A minibinder against NADH-quinone oxidoreductase subunit C

How does a small helical protein hold a surface that is both oily and charged? That was the problem posed by this site on NADH-quinone oxidoreductase subunit C from Candidatus Fraserbacteria. Aromatic and aliphatic side chains lay right beside acidic ones, and covering the former risked taking water from the latter. All the structures and binding effects here were computed, and none was measured.

The target sequence: MGNAEHIQQAITRIRERYPEAIISEETIKSGQAMLVVKKEALLHVLSLAKEELRFNVLYDLTAADHLEKEPYFHVIYLLHSHEQLVKLFIKVKVDRENPLLPSATRLWPMANWFEREVYDFYGIRFEGHPNLKRILLPDEWIGYPLRKDYPLTEEPVQFKGIMADKLPSEVIPKQHE

The starting binder, 76 residues long: MKELKKLSKESFEIIFEKVEKDMDPSILGFVKRQLSFIKDHPEGVSEKGLDNMLEMAKDYYPPDYEIFKEILKILK

The predicted pose of the binder on its target:
């Protein structure tokens, strides 16, 4: 069975089980499919994809800030079927004022790592995550550096705001009200 | 607490090459994003941040744990 045929079967099965879950279908580079799904249906779609459609691997989970286009973060789940050698992209848009999604850690243990990365860089929270904490940035760091509205000069101002007698890594980033 | 070294572009190229060669393909996207962040924002990253990565590798990617340890040596 070809890649496109398997993906079309998956889309059909999702539409049959959850008729209103898919907002749109997009074709990305190299012809692969991306399904934009409603936030409220996300875990249902992911669970169906893993448990019934044989997308047993969460290959990646990333986010993007599209502030210049719309007030949403885009969160992308890259699913993989080792058995069928196909990939399926699931995208959900989340409101940047209250960015909250359900955690996928019940479905894939590796989601733990990916969700903490997204939280660390973007401040998107994952309900049900067992230990949602920053990875690279200190716990006390203020702000989310991969957001498009993160101040570009924040680092120099925050380092200089406490005088030269402190180490740069001990400086807490400037707080925004 | 120790600050991370600010490494040259050449040193990061060596680290990226090692990651691509030695690590499991399934984690490469994640690891490359973390390394790119460290390269661009070294003052925001501490040894604690690298220890967090090491701890998670122990639990989820045991074969890659030693590679993380080698990267930590280079960054410290």
């Amino acid at each position: 069975m070809g890649n496109a045929e398997h993906i079309q079967q998956a889309i059909t099965r999702i539409r049959e089980r959850y008729p209103e879950a898919i907002i749109s279908e997009e074709t990305i580079k190299s012809g692969q499919a991306m399904l934009v799904v409603k936030k409220e249906a996300l875990l249902h779609v992911l669970s169906l994809a893993k448990e019934e459609l044989r997308f047993n691997v969460l290959y990646d989970l990333t986010a993007a800030d599209h502030l210049e286009k719309e007030p949403y973060f885009h969160v992308i789940y890259l699913l993989h079927s080792h058995e069928q050698l196909v990939k399926l992209f699931i995208k959900v848009k989340v409101d940047r004022e209250n960015p909250l999604l359900p955690s996928a850690t019940r479905l894939w243990p590796m989601a733990n790592w990916f969700e903490r990365e997204v939280y660390d860089f973007y401040g998107i929270r994952f309900e049900g995550h067992p230990n949602l904490k920053r990875i690279l940035l200190p716990d006390e760091w203020i702000g989310y550096p991969l957001r498009k509205d993160y101040p570009l000069t924040e680092e120099p101002v925050q380092f200089k705001g406490i005088m030269a007698d402190k180490l740069p890594s001990e400086v807490i980033p400037k707080q925004h009200e | 607490m120790k600050e991370l070294k600010k490494l040259s572009k050449e040193s990061f190229e060596i680290i990226f090459e090692k990651v691509e060669k030695d690590m499991d393909p399934s984690i490469l996207g994640f690891v490359k994003r973390q390394l790119s962040f460290i390269k661009d924002h070294p003052e925001g990253v501490s040894e604690k941040g690298l220890d967090n990565m090491l701890e998670m590798a122990k639990d989820y990617y045991p074969p890659d744990y030693e590679i993380f340890k080698e990267i930590l040596k280079i960054l410290k």

At the outset, the binder's second helix laid Phe30 against the target's Trp113 and Phe114, and Phe37 against its Phe121, Leu136, Leu137 and Pro145. Between them, binder Arg33 formed salt bridges with target Asp60 and Glu117. The third helix ran past the target's Ile135, Trp113 and Met110. Each trial made one or two swaps in the reference, meaning the best design so far.

Trial 1. Grafting R33K onto the reference was predicted to loosen its grip greatly. Arg33 had paired with both acids and rested against target Thr62, whereas the lysine variant found no reliable way to sit on the target. Lysine kept the charge, so the missing ingredient was probably arginine's broad guanidinium group, which can hydrogen-bond in several directions.

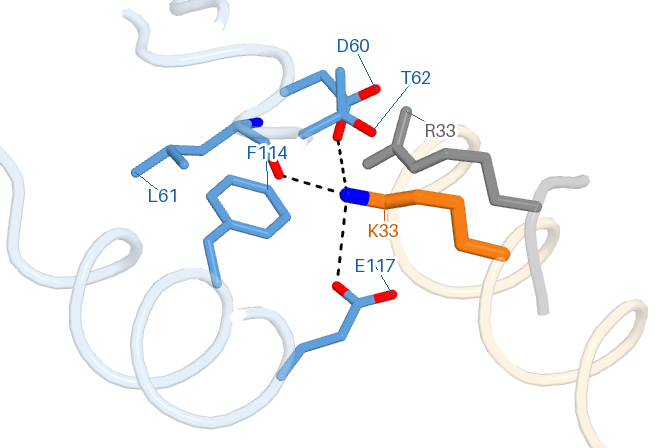
R33K near target Asp60, Thr62 and Glu117, with the old side chain in gray, the new one in orange and target residues in blue. Here and below, any dashes link polar atoms that lie close in one sampled model; the description keeps to bonds found in a majority of the models.

Trial 2. With I38V and N52H together, the predicted interface was worse than the reference's. Val38 still touched target Leu136, and His52 kept asparagine's hydrogen bond to the backbone of target Ile135. But the binder shifted, and its Phe30 lost contact with Trp113. The cost could not be assigned to either swap alone.

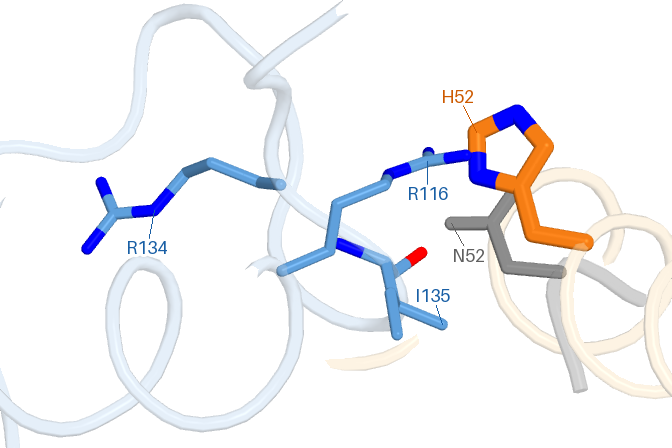
N52H beside target Arg116, Arg134 and Ile135.

Trial 3. In the modelled complex, the E3I variant bound less favorably than the reference. Neither glutamate nor isoleucine at this loop position near the binder's N-terminus made a lasting contact with the target. The binder moved, but the contacts did not explain the loss.

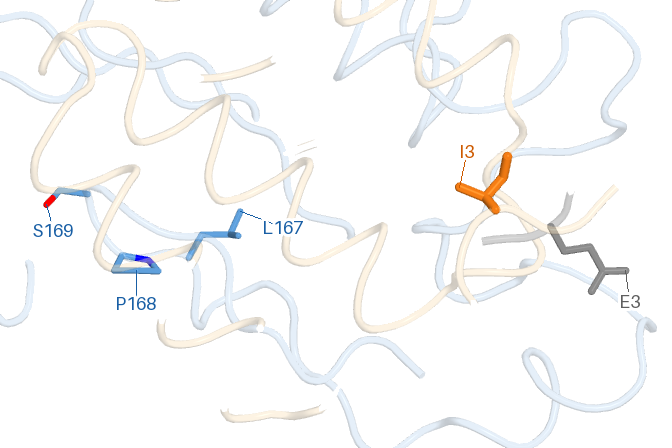
E3I with target Leu167, Pro168 and Ser169.

Trial 4. And R33L against the reference? The variant was predicted to bind far more weakly. Both of arginine's salt bridges went, and no dependable binding arrangement emerged. A short hydrocarbon presumably left the target's Asp60 and Glu117 without the partner they needed when covered.

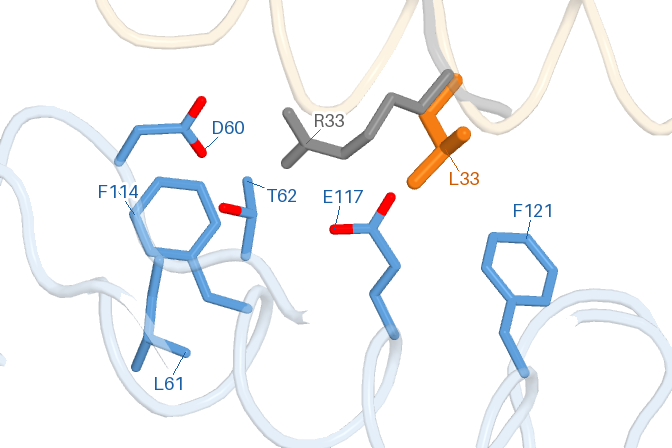
R33L laid onto the earlier design's pose, near target Asp60, Thr62 and Glu117.

Trial 5. Predicted affinity after I38L turned out much lower. Leucine touched target Leu136 just as isoleucine had, yet the binder settled into a different position. Since the two are isomers, the likely issue was shape: isoleucine branches nearer the backbone, and this spot on the second helix may have depended on that.

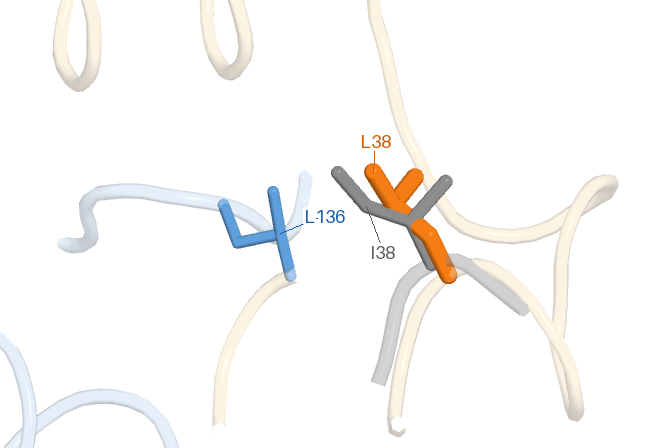
I38L against target Leu136.

Trial 6. Putting I38Q into the reference sharply loosened its computed grip. Isoleucine had offered target Leu136 a nonpolar partner, and with glutamine the binder could not be placed with confidence. An amide gains little from facing a leucine, and this one also lacked isoleucine's branching.

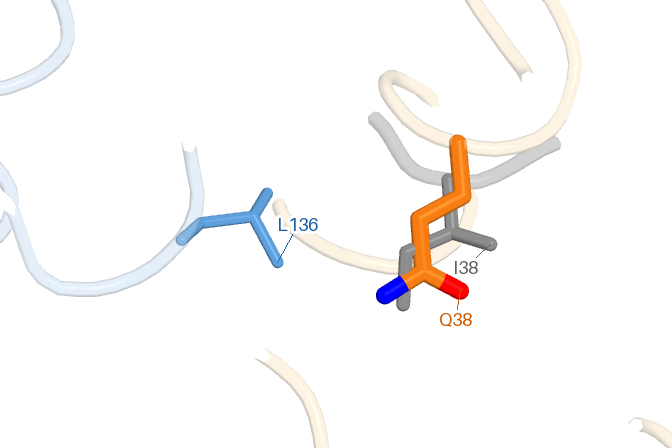
I38Q next to target Leu136.

Trial 7. The interface with E43F was predicted to be far worse than the reference's. Binder Glu43 had sat in a loop close to target Glu155, so removing its charge might have relieved a repulsion. Instead, the phenylalanine variant had no well-defined docked position, and the contacts gave no reason why.

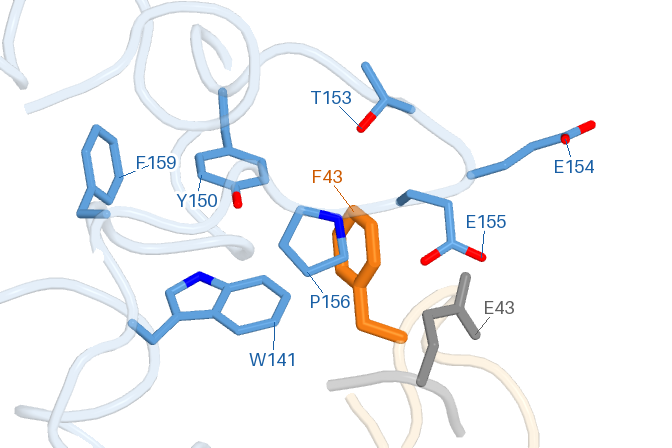
E43F among target Trp141, Tyr150 and Glu155.

Trial 8. The G44M variant was predicted to bind more favorably than the reference. Gly44, in the same loop, had only grazed the target, while methionine lay against its Trp141, Pro145 and Leu152. As the binder shifted, its Met1 reached target Pro138 and its His41 reached Leu152. A long, flexible, nonpolar side chain apparently made use of a surface that glycine had left bare. This variant became the reference.

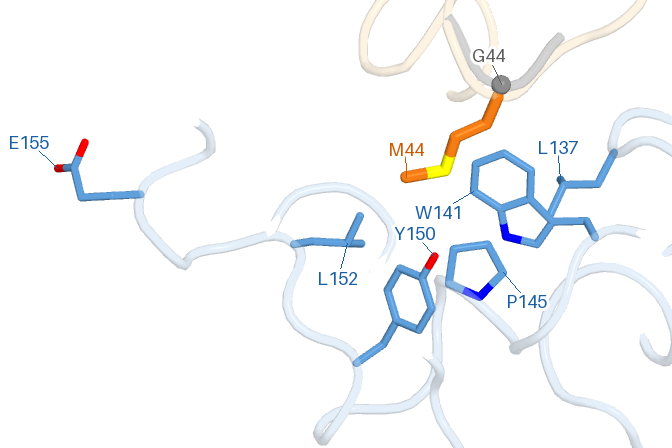
G44M with target Trp141, Pro145 and Leu152.

Trial 9. Set against the new reference, R33Y with Y60L was expected to bind far more weakly. Arg33 had held the two acids, while Tyr60, on the third helix, had hydrogen-bonded to the backbone of target Pro109 and leaned on Met110 and Trp113. The variant yielded no trustworthy complex. Losing arginine may have been enough, given the earlier swaps there, so this said little about Leu60.

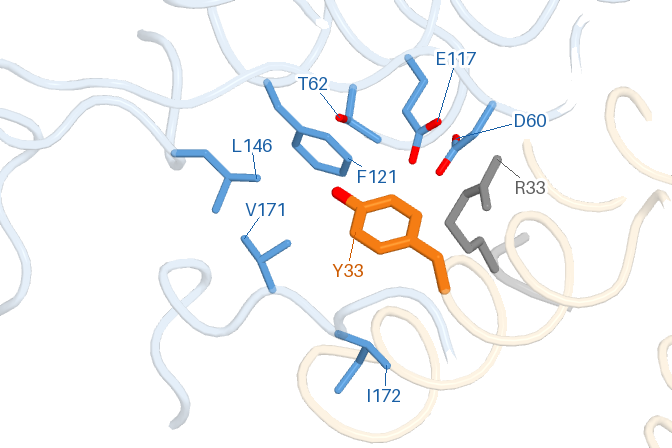
R33Y near target Asp60, Thr62 and Glu117.

Trial 10. Computed affinity rose with F30P and Q34E. Pro30 kept phenylalanine's contacts with target Trp113 and Phe114 but gave up Glu117 and Ile135. Gln34 had hydrogen-bonded to Glu117; Glu34 bonded to Trp113 instead, despite lying near Glu117's like charge. Binder Ile27 and Val31 also closed in on Trp113. Proline is well tolerated at the start of a helix, and its small ring perhaps let these neighbors gather around the indole, although neither swap was tested alone. Both were carried forward.

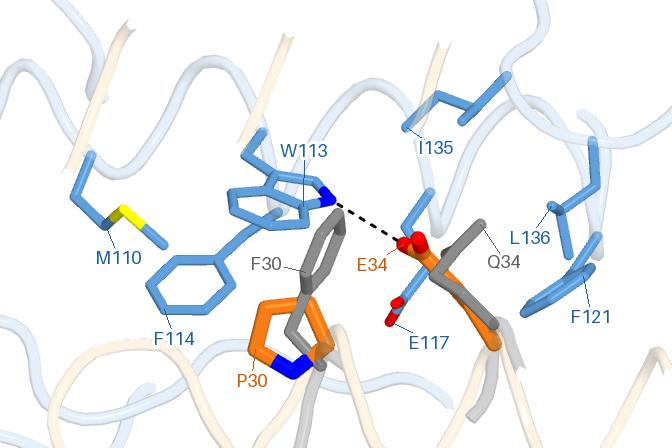
Q34E and F30P near target Trp113, Phe114, Glu117 and Leu136.

Trial 11. Adding S26Y and A57L left the predicted grip about the same. Ser26 had only brushed target Met110, whereas Tyr26 rested on target Tyr59; Leu57 met Trp113, as alanine had. Binder Met44 gained contact with Tyr150, but Ile27 lost Trp113 and Phe37 lost Leu146. These and other gains and losses seemed to cancel, and the reference stood.

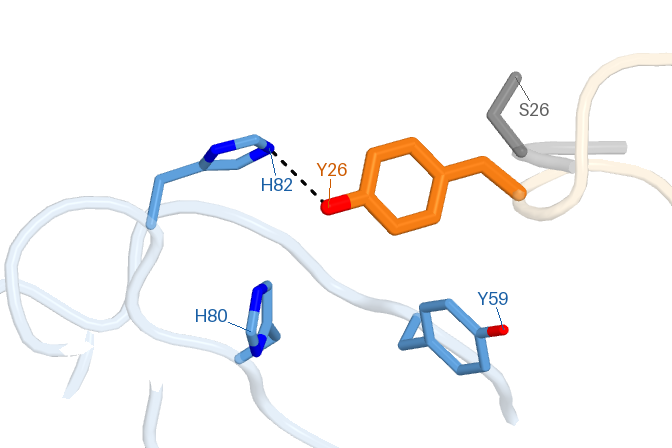
S26Y beside target Tyr59, His80 and His82.

Trial 12. For E34R with N52Q, the modelled interface was worse than the reference's. Arg34 turned the repulsion with target Glu117 into a salt bridge, and Gln52 kept the backbone bond to Ile135 while adding a hydrogen bond to target Arg116. However, position 34 no longer hydrogen-bonded to Trp113, the binder shifted, and its Ile27, Pro30 and Val31 all left that tryptophan. The better charge pairing apparently did not repay the lost packing.

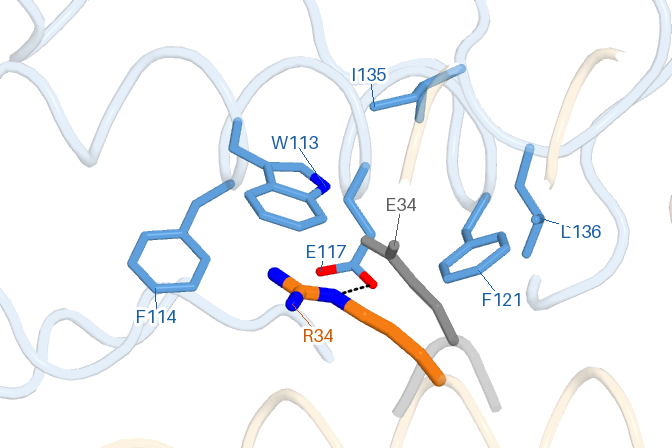
E34R near target Trp113, Glu117 and Leu136.

Trial 13. The variant carrying F37L and I38W was computed to bind far less favorably. Phe37 had spanned the target's Phe121, Leu136, Leu137, Pro145 and Leu146, with Ile38 alongside on Leu136. After the swaps, no convincing complex formed. Leucine may have underfilled that patch, or tryptophan may have crowded Leu136; the pair could not separate these possibilities.

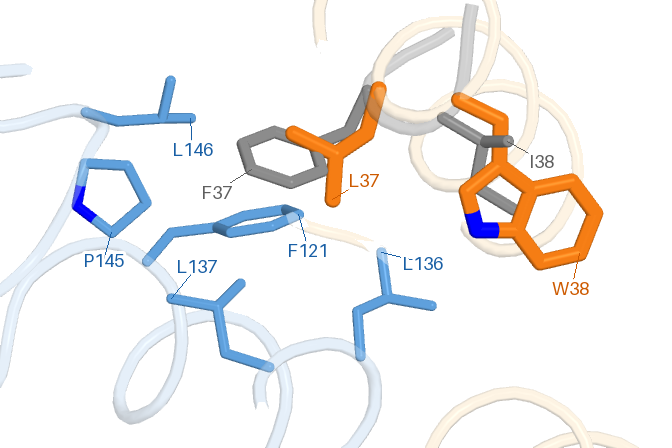
F37L and I38W laid onto the earlier design's pose, with target Phe121, Leu136, Leu137, Pro145 and Leu146.

Trial 14. How did E34M with M56V compare? Its predicted binding was much weaker than the reference's. Met34 touched target Trp113 and Leu136 but lacked glutamate's hydrogen bond. Met56 had reached target Asn112, Trp113 and Arg116, while the shorter valine reached only Trp113. Binder Ser46 gained a backbone hydrogen bond with Leu136, but Ile27, Pro30 and Val31 again came away from Trp113, a plausible source of the loss.

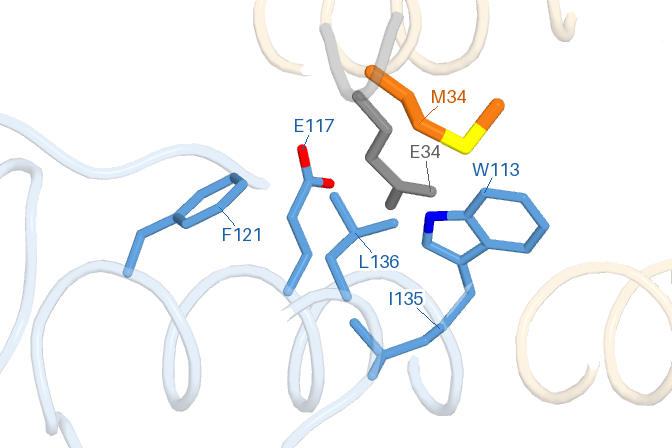
E34M beside target Trp113, Glu117 and Leu136.

Trial 15. Predicted affinity after E3Y and D40N came out higher. Tyr3 lay against target Pro138, where glutamate had made no steady contact; position 40, on the second helix, made none as either aspartate or asparagine. Aromatic rings pack well on proline, which might explain why tyrosine found a partner and isoleucine had not. Still, removing Asp40's charge could also have contributed. Both swaps were kept.

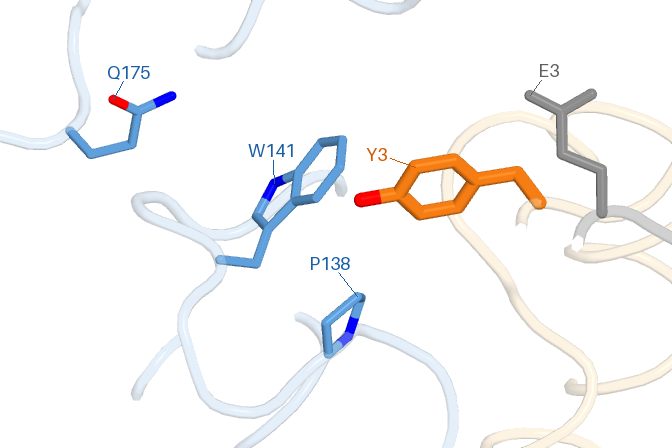
E3Y with target Pro138, Trp141 and Gln175.

That variant was the best overall. It carried E3Y, F30P, Q34E, D40N and G44M, and was predicted to bind far better than the starting design, with a confidently modelled interface.

Its sequence: MKYLKKLSKESFEIIFEKVEKDMDPSILGPVKRELSFIKNHPEMVSEKGLDNMLEMAKDYYPPDYEIFKEILKILK

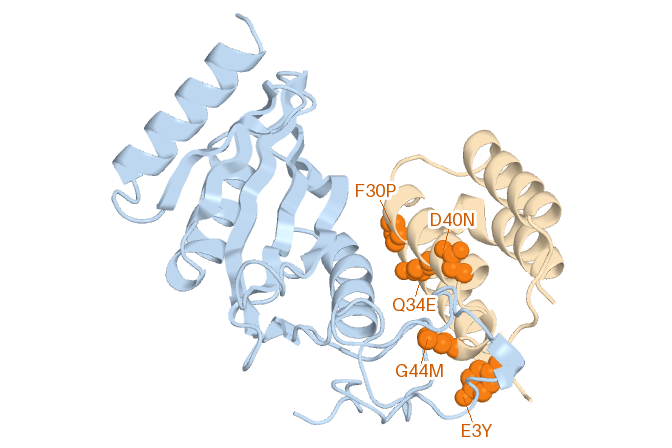
The whole final complex, with the target in pale blue, the binder in pale orange and the side chains that differ from the start as orange spheres.

So what did this target want? The predictions favored arginine at binder position 33, facing the target's Asp60 and Glu117, and isoleucine at 38, against Leu136; every variant that replaced either fared worse. They favored keeping aromatic Phe37 on the neighboring hydrophobic patch and placing a flexible nonpolar side chain, methionine, at 44 beside Trp141. Around target Trp113, they favored close packing by Ile27, Pro30, Val31, Met56 and Tyr60, with a hydrogen-bond acceptor at 34. Asn52 on the backbone of Ile135 and Tyr3 on Pro138 completed the edges, although the evidence at these positions, and for most of the Trp113 cluster, came from paired swaps or contacts alone. The predictions argued against assuming that lysine could stand in for arginine or leucine for isoleucine, against phenylalanine at 43, and against relieving a nearby like charge at the expense of the packing around Trp113.